Nanobody substitutions against a DUF2188 domain-containing protein

The target is a DUF2188 domain-containing protein from Xanthomonadaceae.

Target sequence: MPPISFTLRHNASTFDWVLVEDTGARASVHYLTRTAACADIACDAQVLSRGATVRIHGADGGYESEQRFAA

Starting nanobody, numbered sequentially along the chain: QVQLVESGGGLVQAGGSLRLSCTASGYPVSLLIMAWYRQAPGKERELVAAINVEGDTKYADSVKGRFTISRDNTKNTVSLQMDSLKPEDTAVYYCNARGYTGRGREKYEFWGQGTQVTVSS

Structure prediction before any mutation:
């Protein structure tokens, strides 16, 4: 199975972090911190035996980094 | 259960300063999005300032440069320093706390009872 692809973005309206699965297969989820979002994704990657990648956009909306999580 | 208690409101002359405090019990303010809202008679409640878990702040345009939100994790308080006050700042000011349960699927939100700020001309 290919790794699950996510985008994590700061949302100015809700003043938090919003996680979106890039295919749109999952509803967006809110997190208080990017660390909390990444911890959940790392857990999901292992539980689903699929791995994941997360593209992270900072508070200005710009691309910041990509993180990869093993299955 | 989070309980929020505001203090520091009162009557002040235009150009003066006030400092509002909001003390939380039942949960650390460091793990919540904390905010101040205000509502003047006949107007909708509006966001004044907010501070998130990571320490970022945001302000309404009408208060930028005059108001400062800050958080003291040791005292479990969030404060709003209000300088250069104008009669237009007259309102009831409410402390607000917001968080998420589970894996971000449920929002929960708490409000204080409000504290009156009156700025005389």
């Amino acid at each position: 199975m290919p790794p699950i692809s996510f985008t994590l973005r700061h949302n100015a309206s809700t003043f938090d972090w919003v996680l979106v699965e890039d295919t749109g297969a999952r509803a967006s989820v809110h997190y208080l911190t990017r660390t909390a979002a990444c911890a959940d994704i790392a857990c999901d990657a292992q539980v689903l035996s699929r791995g994941a990648t997360v593209r992270i956009h900072g508070a200005d909306g710009g691309y910041e980094s990509e993180q990869r999580f093993a299955a | 259960q989070v309980q929020l208690v505001e203090s520091g409101g009162g009557l002040v002359q235009a150009g003066g300063s006030l400092r509002l405090s909001c003390t939380a019990s039942g949960y650390p303010v460091s793990l919540l999005i904390m905010a101040w809202y205000r509502q003047a008679p006949g107007k909708e409640r509006e966001l004044v300032a907010a501070i998130n878990v990571e320490g970022d702040t945001k302000y309404a345009d009408s208060v930028k440069g005059r108001f400062t939100i800050s958080r003291d994790n040791t005292k479990n308080t969030v404060s709003l320093q209000m300088d250069s006050l104008k009669p237009e700042d007259t309102a009831v000011y409410y402390c607000n706390a917001r968080g998420y349960t589970g894996r971000g699927r449920e929002k929960y939100e708490f409000w204080g009872q409000g504290t009156q700020v009156t700025v005389s001309s």

Every structure and outcome here is a computed prediction, untested by experiment.

Step 1. Does D56M make the binder stick better in the model? Binder D56, in CDR2, rests against target F15. Result: yes, predicted binding improves, and this variant becomes the baseline. M56 lies against target H10 and A59 instead. A flexible, nonpolar side chain probably suits this patch better than a short carboxylate, which is costly to strip of water.

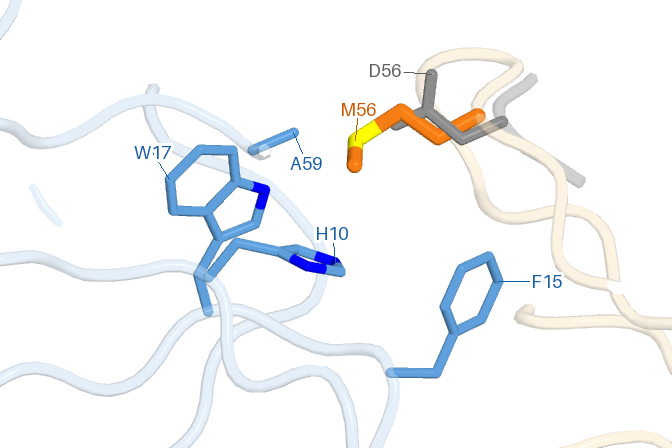
D56M beside target H10, F15, W17 and A59, with the old side chain gray, the new one orange and target residues blue. Only one of the repeated predictions is pictured each time, with dashes for its possible hydrogen bonds; only those that persist from model to model count as bonds in the text.

Step 2. Would passing over I33V with R103Y mean missing a better binder? Binder I33, in CDR1, contacts target F15 and L32, while R103, in CDR3, forms salt bridges with D40 and D44 on the target's helix. Result: no, predicted binding declines sharply, and the baseline stands. The model finds no reliable placement for the variant. Valine may leave a hydrophobic gap and tyrosine gives up a charge, but this pair cannot separate the effects.

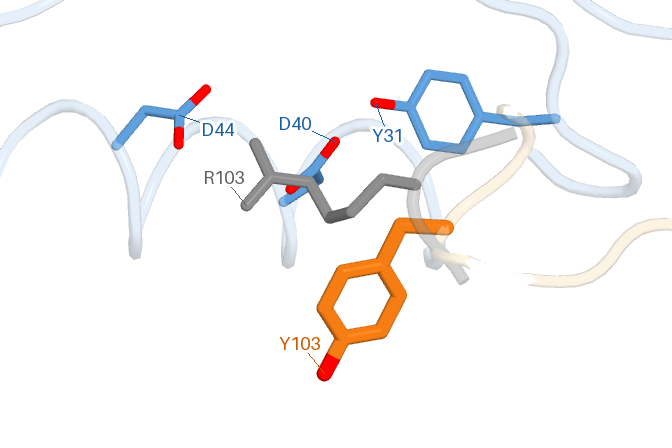
R103Y with target Y31, D40 and D44.

Step 3. How does L31V with N52R stack up against the baseline? Binder L31, in CDR1, only grazes target L32, and N52, in CDR2, sits against target F15. Result: far behind in predicted binding, so neither is kept. No dependable complex emerges. A long, charged arginine may crowd F15, although the valine could contribute too.

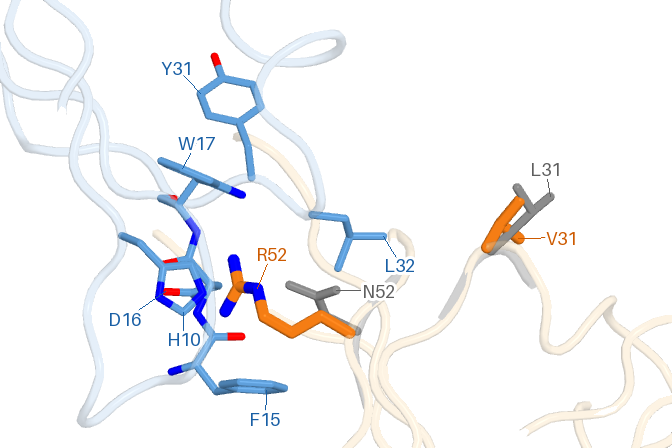
N52R and L31V overlaid on the baseline pose, near target H10, F15, W17 and L32.

Step 4. Does Y100E with G102Q outperform the baseline? In CDR3, binder Y100 hydrogen-bonds to target D16 and lies against D16, H30, Y31 and L32, while G102 makes no lasting contact. Result: yes, by a wide predicted margin, and both enter the baseline. E100 hydrogen-bonds to the backbone of target L32 and T33 and to the T33 side chain, and contacts L32 and A36. Q102 merely brushes target A36 and A39. Nearby, binder R98 trades its salt bridge with target D16 for contact with L32. A carboxylate is well suited to accepting hydrogen bonds from backbone amides, which suggests a new anchor, though the gain belongs to the pair.

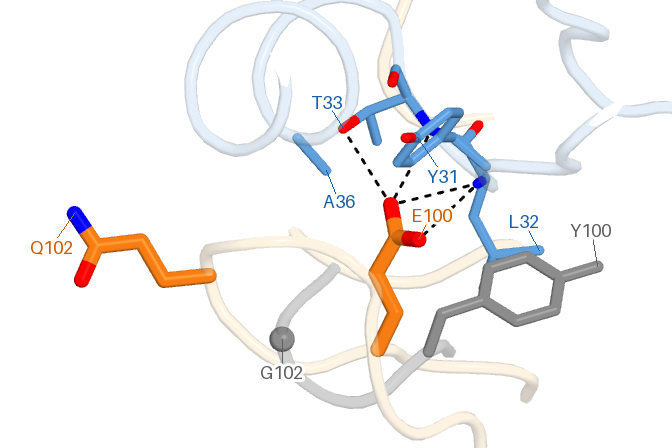
Y100E and G102Q by target Y31, L32, T33 and A36, with the earlier binder overlaid on the new pose.

Step 5. What is the expected effect of E100S? Binder E100 makes those hydrogen bonds to the target's L32–T33 loop. Result: binding is expected to diminish greatly, and E100 stays. The variant has no convincing pose. Serine is polar, but probably too short to reach the same partners, and it lacks the carboxylate's two accepting oxygens.

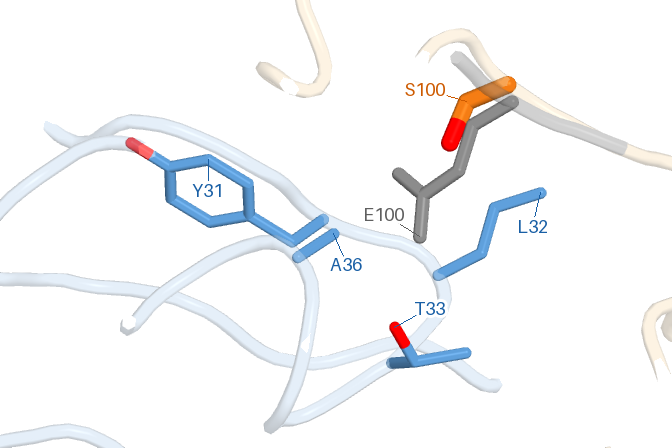
E100S overlaid on the baseline pose, by target Y31, L32, T33 and A36.

Step 6. Do E54Y and R98E together improve the modelled binding? Binder E54, in CDR2, hydrogen-bonds to target W17 and the R34 backbone, and R98, in CDR3, leans on target L32. Result: no, they make it much worse and are set aside. The model cannot settle on a complex. Tyrosine may disrupt the polar contacts, or glutamate may be repelled by target D16, the former partner of R98.

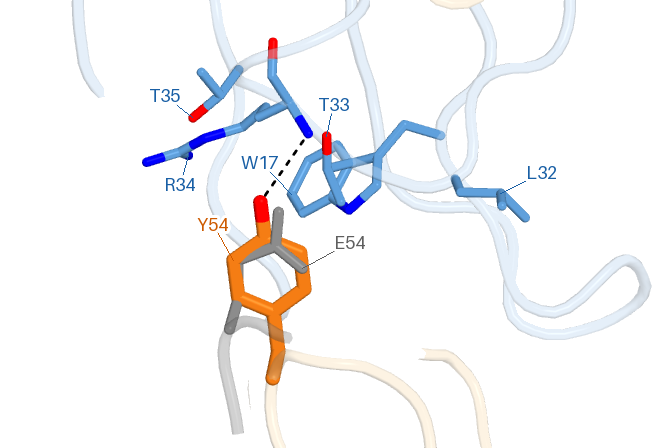
E54Y with target W17, L32, T33, R34 and T35.

Step 7. Would dropping R103I cost us a better binder? Binder R103 stretches across target A39, D40 and C43 and pairs with D40 and D44. Result: no, predicted binding declines, so it is dropped. I103 keeps no regular contact, and binder R105 also loses touch with target D40. A short, branched side chain seems unable to span the distance to the helix.

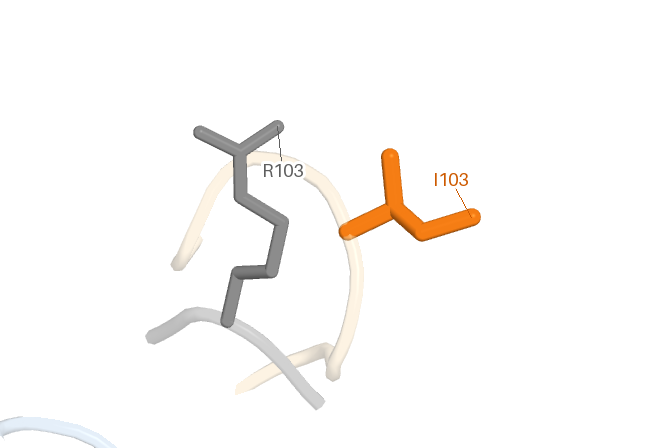
R103I, with the earlier binder overlaid on the new pose and no target residues drawn.

Step 8. How does E54L compare with the baseline? Binder E54 rests on target W17 and hydrogen-bonds to it and to the R34 backbone. Result: behind it in predicted binding, so E54 remains. L54 only skims W17, and binder M56 loses a contact with that same residue. Leucine is similar in size but has no side-chain hydrogen bonding, suggesting that this site values polar partners over extra hydrophobic surface.

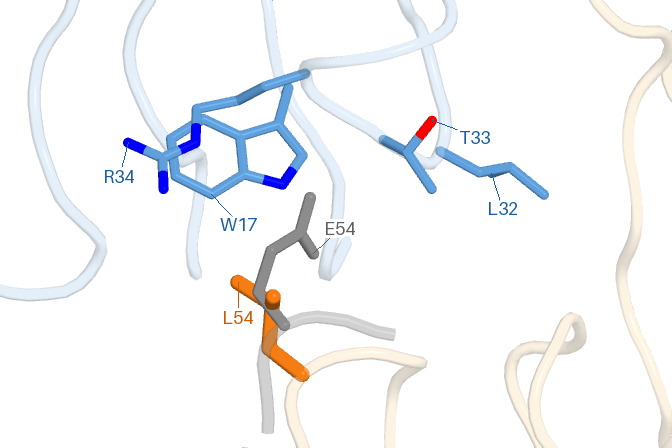
E54L with target W17, L32, T33 and R34.

Step 9. Does K107V outperform the baseline? Binder K107, in CDR3, hydrogen-bonds to the backbone of target H30, on a strand, and contacts L32. Result: no, it is predicted to underperform and is not adopted. V107 still touches L32, but the hydrogen bond disappears, as does the contact between binder M56 and target W17. The missing bond is a plausible cost that nonpolar contact alone does not repay.

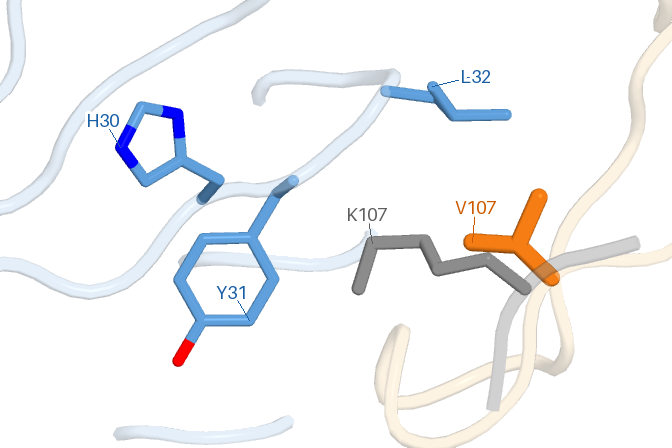
K107V with target H30, Y31 and L32.

Step 10. What should we expect from V53T with R103Y? Binder V53, in CDR2, touches target T33, while R103 covers target A39, D40 and C43 and forms salt bridges with D40 and D44. Result: enhanced predicted binding, and both join the baseline. T53 keeps the T33 contact, and Y103 covers the same helical patch without the salt bridges. Binder E54 also exchanges its W17 contacts and backbone hydrogen bond for a salt bridge with target R34. Tyrosine apparently has the reach that isoleucine lacked, but neither substitution can be credited alone. The loss in step 2 may therefore reflect I33V or the earlier background.

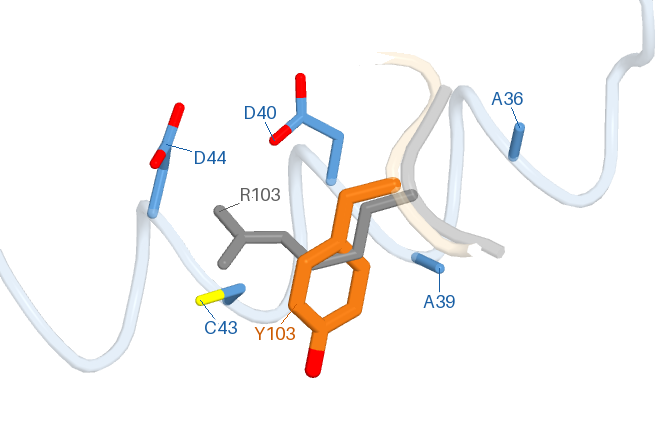
R103Y with target A36, A39, D40, C43 and D44.

Step 11. Does R105M make the binder hold on better in the model? Binder R105, in CDR3, now forms salt bridges with target D40 and D44. Result: no, predicted binding is much worse, and R105 is retained. M105 finds no stable partner, binder Y103 loses target C43, and binder K107 loses target L32. Methionine offers length without charge. With tyrosine at 103, R105 is probably the main counter-charge for the two aspartates and may steady the whole loop.

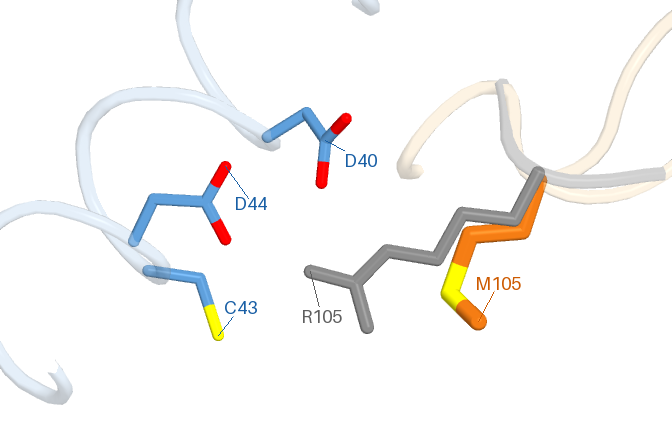
R105M with target D40, C43 and D44.

Step 12. Would leaving out E100W mean overlooking a better binder? Binder E100 nestles against target Y31, L32 and A36 and hydrogen-bonds to L32 and T33. Result: no, predicted binding falls steeply, and it is left out. No trustworthy pose is found. Tryptophan cannot accept hydrogen bonds as a carboxylate does. The starting tyrosine did fit, but with different contacts, which the present loop may no longer allow.

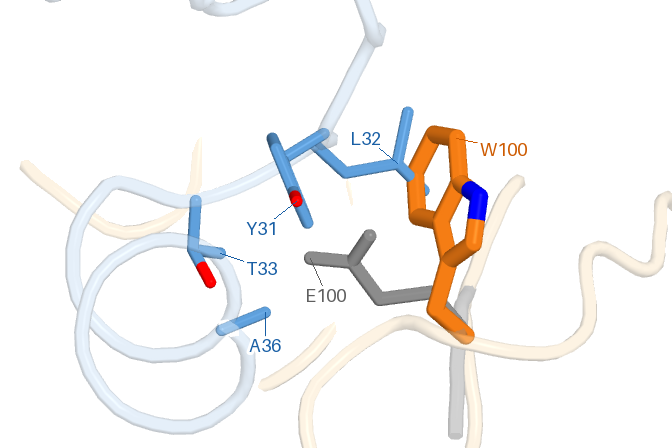
E100W overlaid on the baseline pose, by target Y31, L32, T33 and A36.

Step 13. Where does I33W with E54W stand against the baseline? Binder I33 contacts target F15 and L32, and E54 pairs with target R34. Result: far behind in predicted binding, leaving the baseline unchanged. The variant's placement is uncertain. A large ring at 33 could overfill the hydrophobic contact, and one at 54 removes the salt bridge, so either may be responsible.

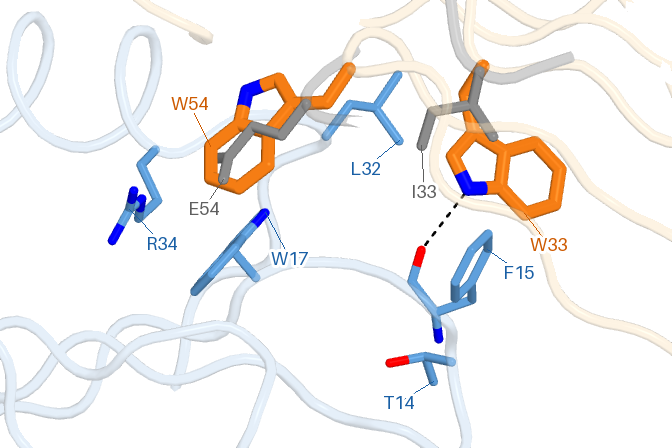
I33W and E54W with target T14, F15, W17, L32 and R34.

Step 14. Does Y103R with K107Y do better than the baseline? Binder Y103 lies along target A39, D40 and C43, and K107 contacts target L32 and hydrogen-bonds to the H30 backbone. Result: no, it is predicted to underperform, and neither is carried forward. Yet R103 keeps the helix contacts and regains salt bridges with D40 and D44, while Y107 preserves both of lysine's interactions. The contacts do not explain this decline.

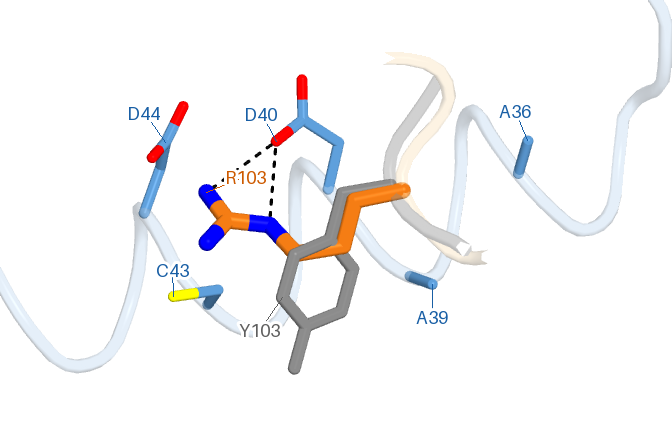
Y103R with target A36, A39, D40, C43 and D44.

Step 15. What effect is expected from A50Q with R98H? Binder A50, in CDR2, sits against target F15, and R98 against target L32. Result: binding is expected to weaken greatly, so both are discarded. The model gives no clear binding mode. Glutamine may be too large for alanine's space, or histidine too short to replace arginine.

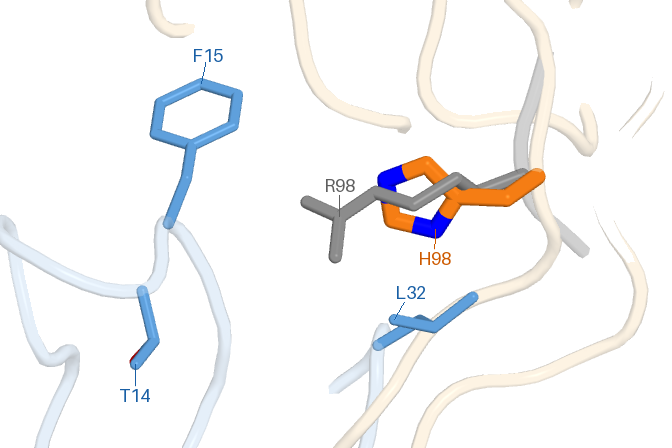
R98H overlaid on the baseline pose, by target T14, F15 and L32.

Step 16. Does I51M with E100P give a tighter modelled complex? Binder I51, in CDR2, has only a glancing contact with target F15, while E100 hydrogen-bonds to the target's L32–T33 loop. Result: no, predicted binding is far worse, and the baseline holds. No credible pose remains. Proline removes the carboxylate and constrains the backbone, making it the likelier cause given steps 5 and 12, though I51M is untested alone.

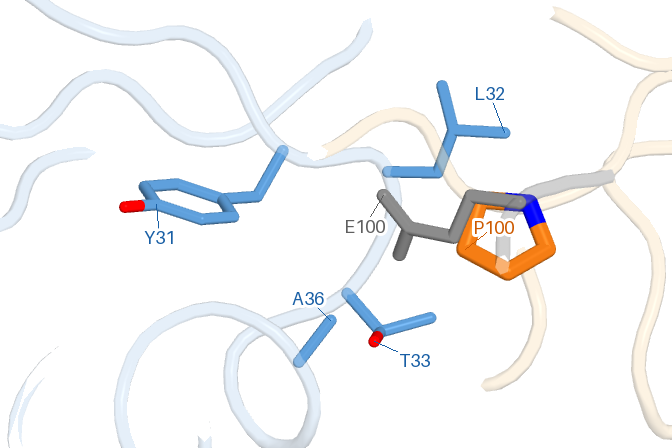
E100P overlaid on the baseline pose, by target Y31, L32, T33 and A36.

Step 17. Would skipping N52L forfeit a better binder? Binder N52 lies against the ring of target F15. Result: no, predicted binding drops sharply, and N52 stays. The complex cannot be reliably placed. Leucine might seem a natural partner for phenylalanine, but this result, together with the N52R pair in step 3, suggests a tight space or a role for asparagine in shaping CDR2.

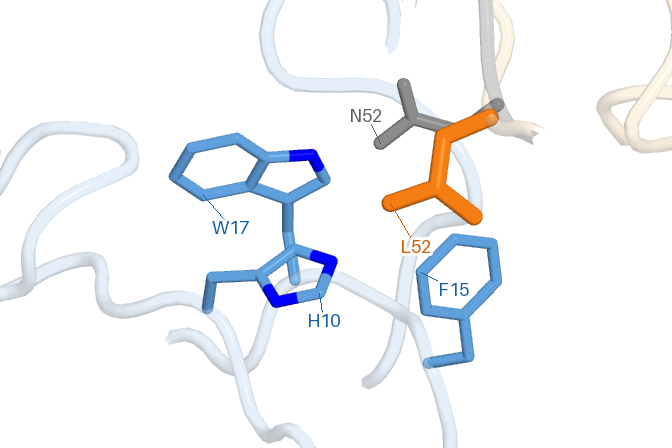
N52L overlaid on the baseline pose, by target H10, F15 and W17.

Step 18. How does T57E measure up to the baseline? Binder T57, in CDR2, makes only slight contact with target F15. Result: roughly level in predicted binding, so the baseline is unchanged. E57 touches F15 just as lightly. The position probably lies far enough toward the rim for a new charge to matter little.

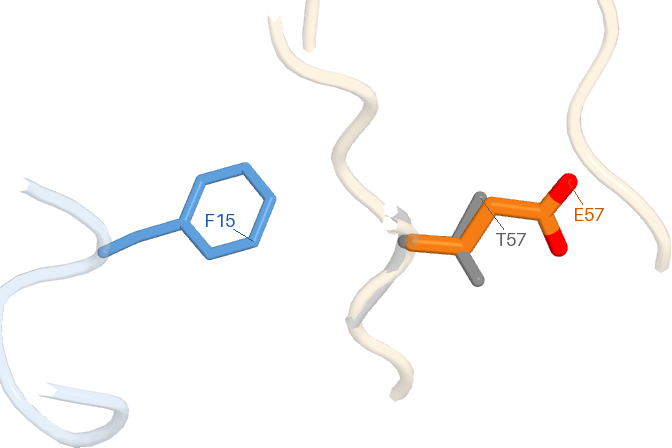
T57E with target F15.

Step 19. Does M56Q with E100S outperform the baseline? Binder M56 rests on target H10 and A59, and E100 hydrogen-bonds to target L32 and T33. Result: no, it is predicted to underperform by a large margin, and both are rejected. The model reaches no firm pose. E100S alone did the same in step 5, so this says little about glutamine at 56.

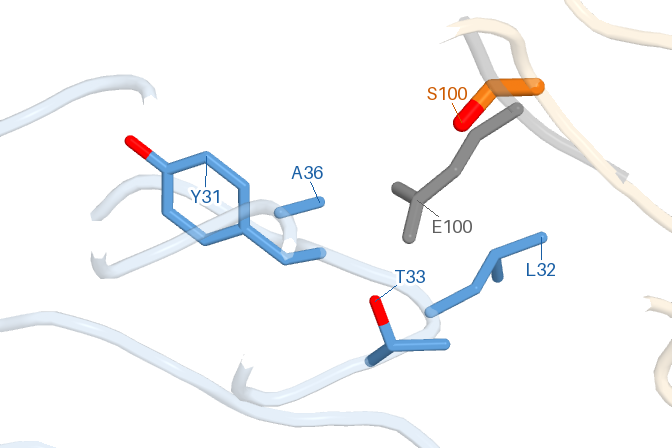
E100S overlaid on the baseline pose, by target Y31, L32, T33 and A36.

The best design overall comes from step 10 and carries V53T, D56M, Y100E, G102Q and R103Y. It has a well-defined modelled interface and is predicted to bind far better than the starting nanobody.

Final sequence: QVQLVESGGGLVQAGGSLRLSCTASGYPVSLLIMAWYRQAPGKERELVAAINTEGMTKYADSVKGRFTISRDNTKNTVSLQMDSLKPEDTAVYYCNARGETQYGREKYEFWGQGTQVTVSS

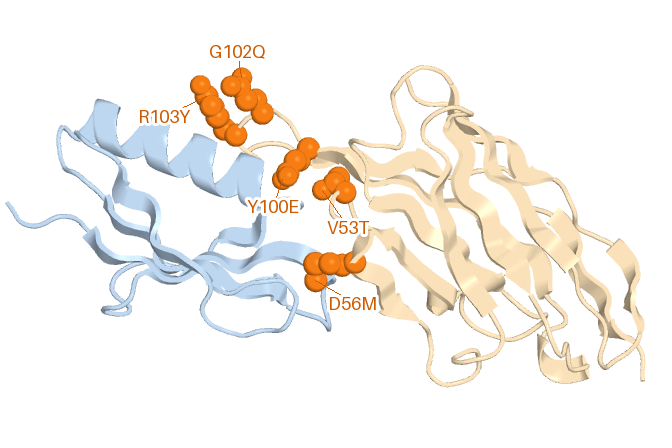
The final complex, with the target pale blue, the binder pale orange and side chains that differ from the start as orange spheres.

What does this target want from a binder? In CDR3, the predictions favor glutamate at 100, hydrogen-bonded to the target's L32–T33 loop, and a positive charge at 105 facing target D40 and D44. Binder position 103 appears to need enough reach to cover target A39, D40 and C43, which tyrosine and arginine both provide. K107 adds a hydrogen bond to the target's H30 backbone, and R98 rests on target L32.

In CDR1 and CDR2, the predictions favor keeping I33, A50 and N52 around target F15, though only N52 was changed alone. Binder K58 also contacts F15 and bonds to the backbone of target A12 and S13, but was never varied. Glutamate suits binder position 54 near target R34, and methionine suits 56 against target H10 and A59, while 57 tolerates an added charge.

The predictions argue against replacing E100, putting nonpolar side chains at 54 or 105, using short branched ones at 103 or 107, and adding bulk around target F15.